Mutating a nanobody against DNA topoisomerase IV

The target is DNA topoisomerase IV from Apibacter, possibly just one domain of it.

Target sequence: MNKTIFFLFFICSCILHAQNKNLTCLDFTKGEFKSINDDNATLSSIIIRNGQKQLEITNQEYTYKKIHWLNDCDYSLFFSKKDSKKDPFKKYINHNGGIIVKMVKIENDVLYYKTSYFDGKKEVTSSGRLIKISNNSSFN

Starting nanobody, numbered sequentially along the chain: EVKLVESGGGLVQPGGSLRLSCAASGSTRILLLMGWYRQTPGKQRDLVADITSRGTTDYGDSVKGRFTISRDNTKNTVYLQMNSLKPEDTAVYYCYGYLGAGKDYWGQGTQVTVSS

Computed backbone of the complex, before any changes:
Amino acid sequence: MNKTIFFLFFICSCILHAQNKNLTCLDFTKGEFKSINDDNATLSSIIIRNGQKQLEITNQEYTYKKIHWLNDCDYSLFFSKKDSKKDPFKKYINHNGGIIVKMVKIENDVLYYKTSYFDGKKEVTSSGRLIKISNNSSFN
Amino acid sequence: EVKLVESGGGLVQPGGSLRLSCAASGSTRILLLMGWYRQTPGKQRDLVADITSRGTTDYGDSVKGRFTISRDNTKNTVYLQMNSLKPEDTAVYYCYGYLGAGKDYWGQGTQVTVSS
């Protein structure tokens, strides 16, 4: 009895100690994150994901995107129908596979990524990182 | 209702040091992210540094190696130690706090002036 409770508590303690250990791609499919773009955009964004959609909060602006998972780690982001309806650029991106996001590496609670999309003239690339800040995946 | 109160700004000579503090009141929960932004007239706010409740830090490129962010979760307070200050660091410094679920808060700002 005490050994079983002790074992479960020890497993939870190992999980807590493993917070200093690399997360996996699945840990980044849901939750709240801070996103930083390496192109020296000095503003960070809050990202809330529920696995299929994400809310992006940047400088008081709220943007919703749909997430299409290509594998456990890589995905495409699509502008919402509302956001793309009257925006030919966003429509074009959506019709050409969205914004592709590929995982580069995970170090502790930080996922490093590269993005790409075709803007009609060239492939636009960028890089950045997500820092996991909570497991809460609820948003309105 | 969460309120963020900054302190520690002021006038300092180049090469000097300042320590900013920001305390969050009105919340029984630890803020998931706290940090500092700075703004000069006519420009948007730039990230200076932030820190998660777990202690993961991030710094703007222009302050790396000179500024250190830290927090005390028991006081819901974030600190910015600013060393080797330059005239370019002159700005209004704003505290930022993220409670979660899309709820964030800004302080009123504290002036930092680095001048001979």

All structures and binding outcomes here are computed predictions, with no affinity measurements behind them.

The first candidate carried L33F in CDR1 and D50Y in CDR2. The nanobody's L33 had grazed the target's K34 and I46, while D50 formed a salt bridge with K34. Predicted affinity fell. Both rings found contacts, F33 with the target's K34 and I131 and Y50 with I36 and I131, but the pose shifted and the salt bridge disappeared. The added bulk probably did not make up for the lost polar bonds.

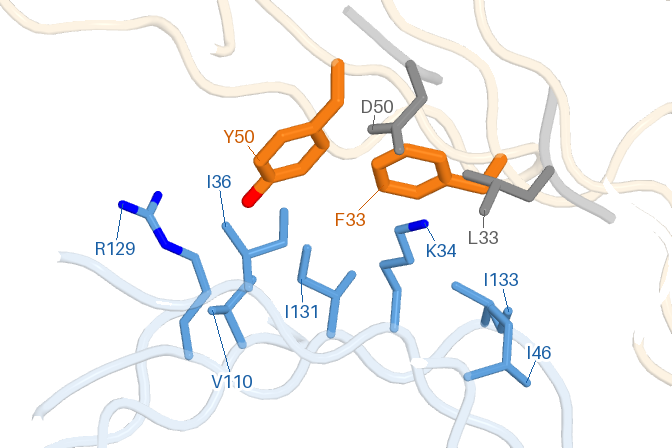
D50Y and L33F near the target's K34, I36 and I131, with old side chains gray, new ones orange and target residues blue. These views use one predicted model apiece and draw its polar contacts as dashes; the discussion ignores those that don't recur across predictions.

Next came D58E in CDR2 and Y96V in CDR3. D58 had formed salt bridges with the target's K34 and R129, and Y96 had brushed I46. This pair ranked worse than the starting design. The longer E58 reached I36 and I131 and kept only the R129 bridge, while V96 made no lasting contact. Hydrogen bonds to the target's T42, S44 and Y62 also vanished, which may explain the drop.

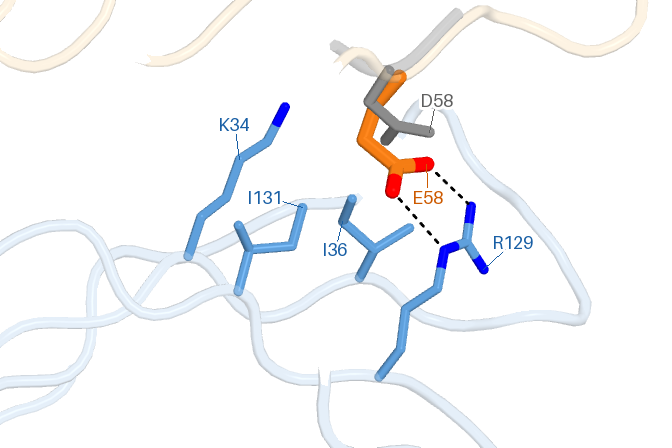
D58E beside the target's K34, I36, R129 and I131.

The third candidate combined L32I in CDR1 with Y98R in CDR3. L32 had only skimmed the target, whereas Y98 hydrogen-bonded to its E32 and lay against E32, I46 and I133. Predicted binding was far weaker, and no reliable complex emerged. Arginine could in principle pair with glutamate, but may be a poor substitute for a ring between isoleucines.

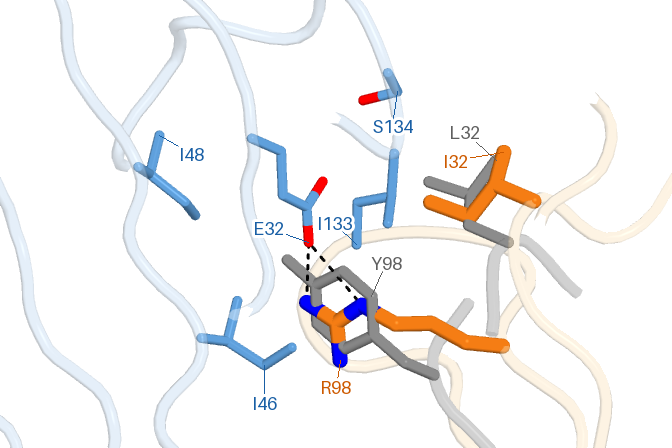
Y98R and L32I with the target's E32, I46 and I133.

L32W was then paired with R54P in CDR2. The leucine had sat loosely by the target's E32, I133 and S134, and the arginine had made a salt bridge with D109. Predicted affinity fell sharply, leaving the binding geometry uncertain. Proline removes the charge and constrains the loop, and tryptophan needs room, so either could have been responsible.

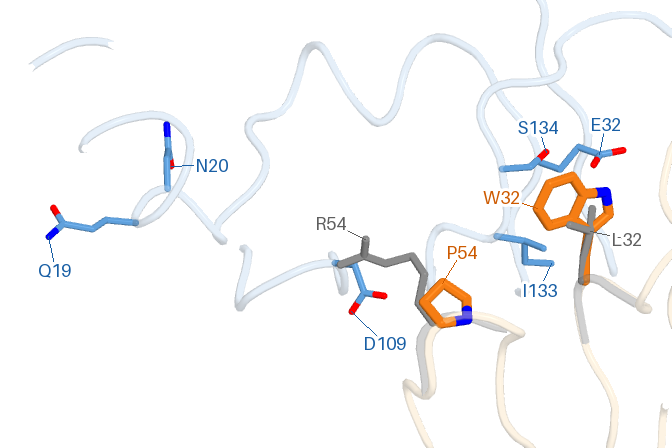
L32W and R54P with the target's E32, D109 and I133.

Another candidate joined Y98R to A101E, both in CDR3. The original residues had each hydrogen-bonded to the target's E32, Y98 while also touching I46 and I133, and A101 through its backbone. It ranked far worse and could not be placed reliably. Besides removing the ring, it put a negative charge near E32, a plausible source of repulsion.

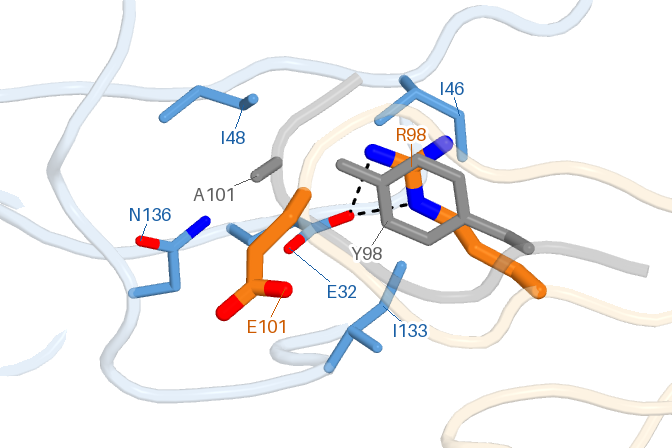
Y98R and A101E near the target's E32, I46 and N136.

The sixth candidate introduced T28R in CDR1 and D58Q. T28 had no stable contact, while D58 bridged the target's K34 and R129. Predicted affinity rose, and this became the current lead. R28 still made no lasting contact, but Q58 hydrogen-bonded to R129 and rested against I36 and I131. The nanobody's L32 also settled against I133, and its Y37 switched its hydrogen bond from S44 to K34. A neutral amide may suit this mix of charged and hydrophobic neighbours, though neither mutation was tested alone.

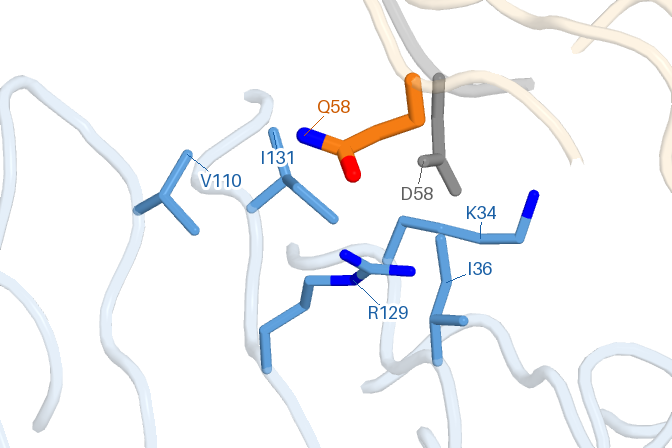
D58Q among the target's K34, I36, R129 and I131.

On that lead, D50T and R54Q changed the CDR2 residues that formed salt bridges with the target's K34 and D109, respectively. Predicted binding was weaker. T50 only brushed K34 and I36, and Q54 had just a glancing contact with K21. New contacts elsewhere apparently could not replace two charge pairs.

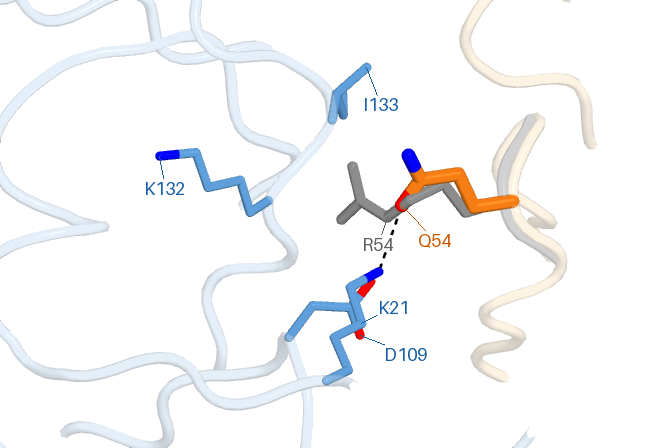
R54Q with the target's K21 and D109.

Y98I and A101T followed, altering the tyrosine that lay against the target's E32, I46 and I133 and the alanine whose backbone bonded to E32. Predicted affinity was much lower, with no dependable pose. Isoleucine is hydrophobic but lacks both the flat ring and the hydroxyl, so hydrophobicity alone may not suffice at position 98.

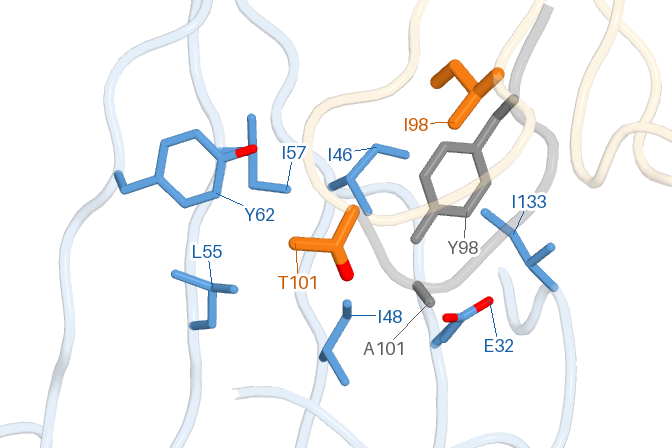
Y98I and A101T by the target's E32, I46 and I133.

The ninth candidate carried T56Y in CDR2 and A101R. T56 had hydrogen-bonded to the target's D109 and touched I131, and A101 had its backbone bond to E32. Predicted binding was stronger, and both mutations joined the current lead. In a shifted pose, Y56 lay against V110 and I131, while R101 kept the backbone bond and added a hydrogen bond to N136. The nanobody's D50 gained a bond to S44, although Q58 lost its bond to R129. Both larger side chains probably helped by reaching additional target surface.

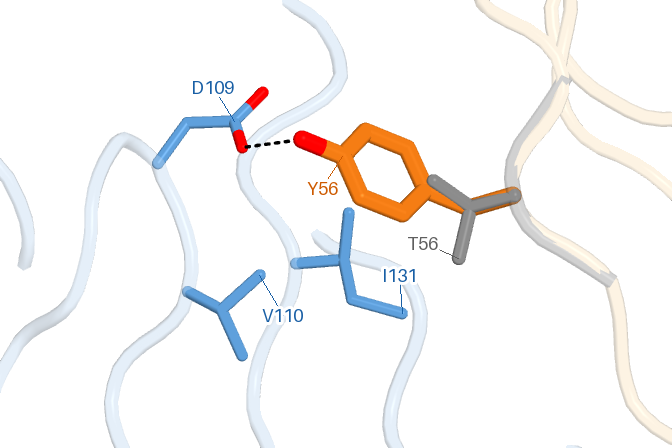
T56Y by the target's D109, V110 and I131, with the old binder laid onto the new pose.

Y98D and G100D were tried next in CDR3. Y98 had been bonded to the target's E32, and G100 had lightly touched the same residue. The candidate ranked far worse than the current lead, and its placement was unresolved. Two new carboxylates beside a glutamate would be expected to repel it.

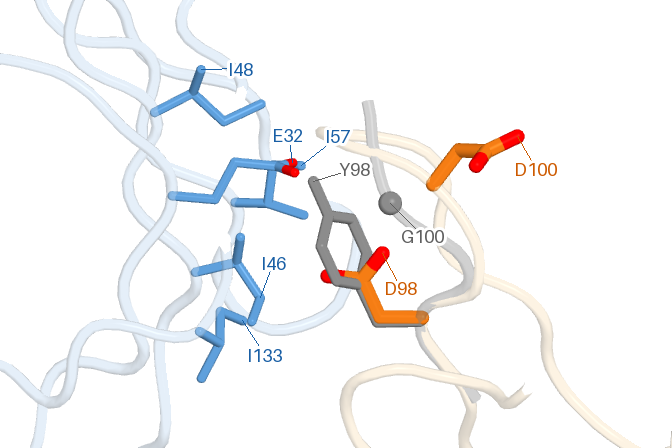
Y98D and G100D near the target's E32, I46 and I133, with the variant laid onto the earlier design's pose.

Then came Y56F with D104S in CDR3. Y56 had covered the target's V110 and I131, and D104 had hydrogen-bonded to Y62. Predicted affinity dropped steeply. F56 lay against N108, D109 and V110 instead of reaching I131, S104 made no steady contact, and the nanobody's D50 lost its bond to S44. The tyrosine hydroxyl may help position the ring, but its effect cannot be separated from that of D104S.

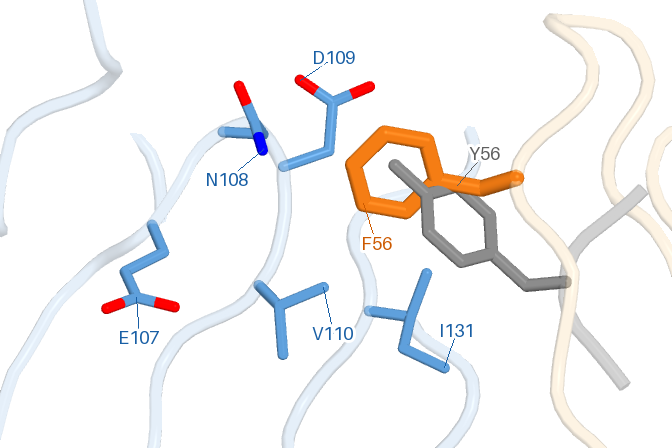
Y56F beside the target's N108, D109, V110 and I131.

The twelfth candidate combined L33Y with G102M in CDR3. L33 had rested on the target's K34 and I46, while G102 sat lightly against E32, I48, I57 and Y62. Predicted binding was much weaker, and no trustworthy pose was found. Both replacements are larger, so crowding or a distorted CDR3 is a plausible cause.

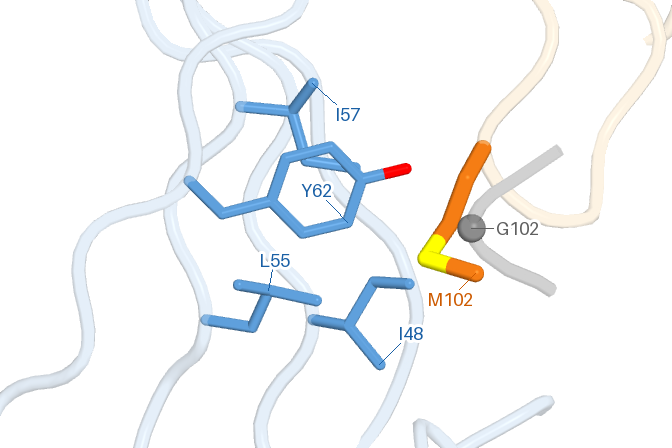
G102M with the target's I48, L55, I57 and Y62.

Y96A and D104Y came next. Y96 had grazed the target's I46 and I57, and D104 had its hydrogen bond to Y62. Predicted affinity was higher, making this the current lead. A96 had no steady contact, while Y104 lay against I46. Removing one ring may have made room for the other to cover this hydrophobic residue. The side-chain bond to Y62 was apparently dispensable in this combination.

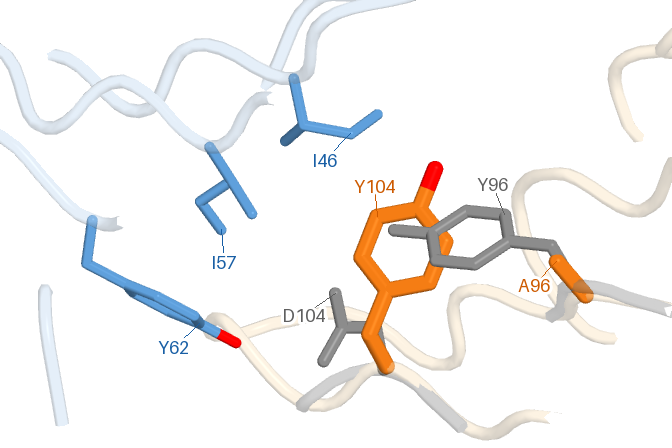
D104Y and Y96A near the target's I46, I57 and Y62.

The following candidate made Y98Q and G102S. Y98 had engaged the target's E32, I46 and I133, and the backbone of G102 had bonded to Y62. It ranked far worse. The pose moved, Q98 kept only I46, and S102 merely brushed I57 and Y62. The nanobody's L47 also lost its backbone bond with T42, suggesting that changes in CDR3 can unsettle framework contacts.

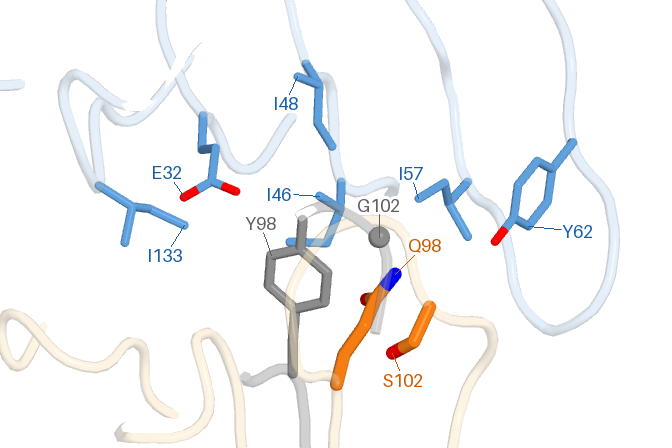
Y98Q and G102S with the target's E32, I46, Y62 and I133.

Y56T and Q58D restored two starting residues. In the current lead, Y56 touched the target's V110 and I131 and hydrogen-bonded to R129, while Q58 touched I36 and bonded to K34 and the backbone of L43. Predicted affinity fell a long way. T56 regained its bond to D109 and D58 both its salt bridges, yet the nanobody's L32 lost I133 and L47 lost T42. Tyrosine and glutamine together seem to seat the nanobody better, even with fewer charge pairs.

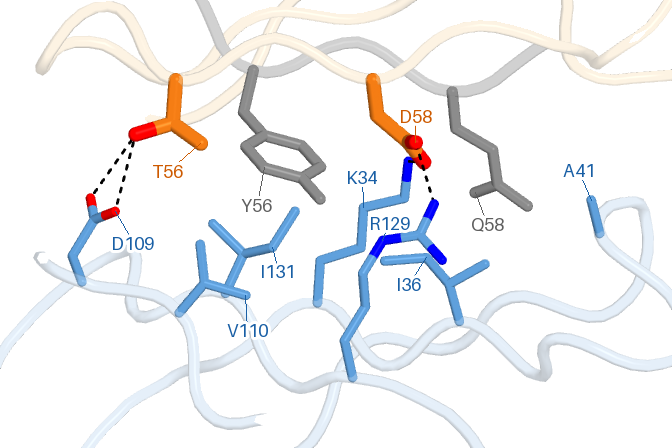
Q58D and Y56T among the target's K34, I36, D109, V110 and R129.

D50Q was then combined with Y98K. D50 had made a salt bridge with the target's K34 and a hydrogen bond to S44, while Y98 spanned E32, I46 and I133. Predicted binding was far weaker, with no credible pose. Glutamine cannot form that salt bridge and lysine has no ring, so two anchors were probably weakened at once.

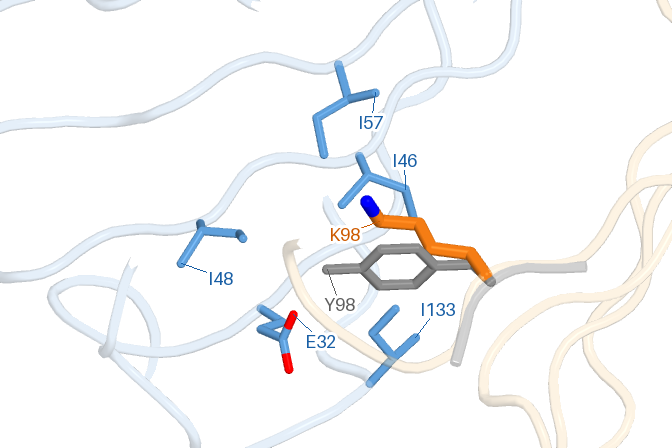
Y98K near the target's E32, I46 and I133, with the variant laid onto the earlier design's pose.

Another candidate paired Y56E with G102L. Y56 had contacted the target's V110, I131 and R129, and G102 had its backbone bond to Y62. Predicted affinity was much lower. L102 nestled against I48, L55, I57 and Y62 but lacked that bond, and E56 only skimmed N108, V110 and I131. Glutamate likely suits this hydrophobic surface poorly, and leucine's new contacts did not rescue the pair.

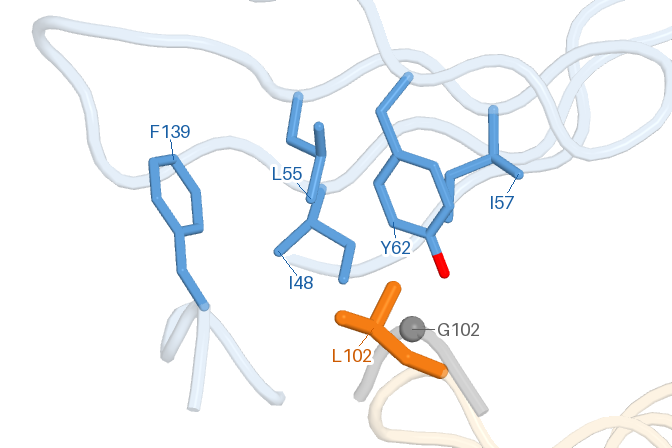
G102L against the target's I48, L55, I57 and Y62.

The eighteenth candidate carried Y59W in CDR2 and Y98H. Y59 had just reached the target's A41, while Y98 bonded to E32 and touched I46 and I133. It ranked far worse and yielded no reliable complex. Histidine's smaller, more polar ring may not span the same residues, although the tryptophan could also have contributed.

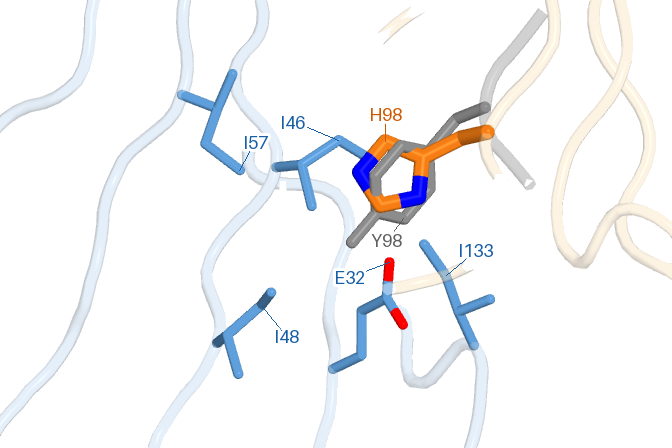
Y98H with the target's E32, I46 and I133.

The best design overall was the thirteenth candidate, carrying T28R, T56Y, D58Q, Y96A, A101R and D104Y. It ranked far better than the start, and its interface was predicted with confidence.

Final sequence: EVKLVESGGGLVQPGGSLRLSCAASGSRRILLLMGWYRQTPGKQRDLVADITSRGYTQYGDSVKGRFTISRDNTKNTVYLQMNSLKPEDTAVYYCAGYLGRGKYYWGQGTQVTVSS

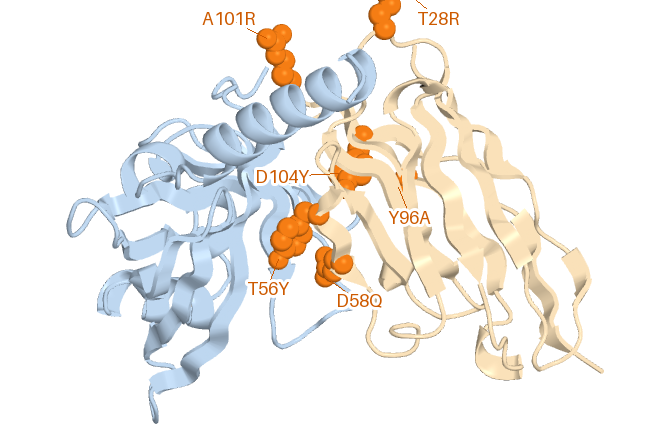
The final complex, with the target pale blue, the binder pale orange and side chains that differ from the start as orange spheres.

For this target, the predictions favor a tyrosine at nanobody position 98, bonding to the target's E32 while covering I46 and I133. Every replacement ranked far worse, though each came with a second mutation. Elsewhere in CDR3, they favor R101 reaching the target's N136, glycine at 102 with its backbone bonded to Y62, and Y104 on I46 alongside a small residue at 96.

In CDR2, they favor an acidic D50 facing the target's K34 and S44, a basic R54 facing D109, an aromatic Y56 over V110 and I131, and a neutral Q58 by K34 and I36. The nanobody's L32 and L33 supply hydrophobic contacts, and framework L47 holds the target's T42 through a backbone bond. The contacts show no clear role for R28.

The predictions argue against acidic side chains near the target's E32, aromatic rings at nanobody positions 32 and 33, any side chain at 102, and giving up the salt bridges at 50 and 54. Since all mutations came in pairs, these preferences are inferences about the individual positions.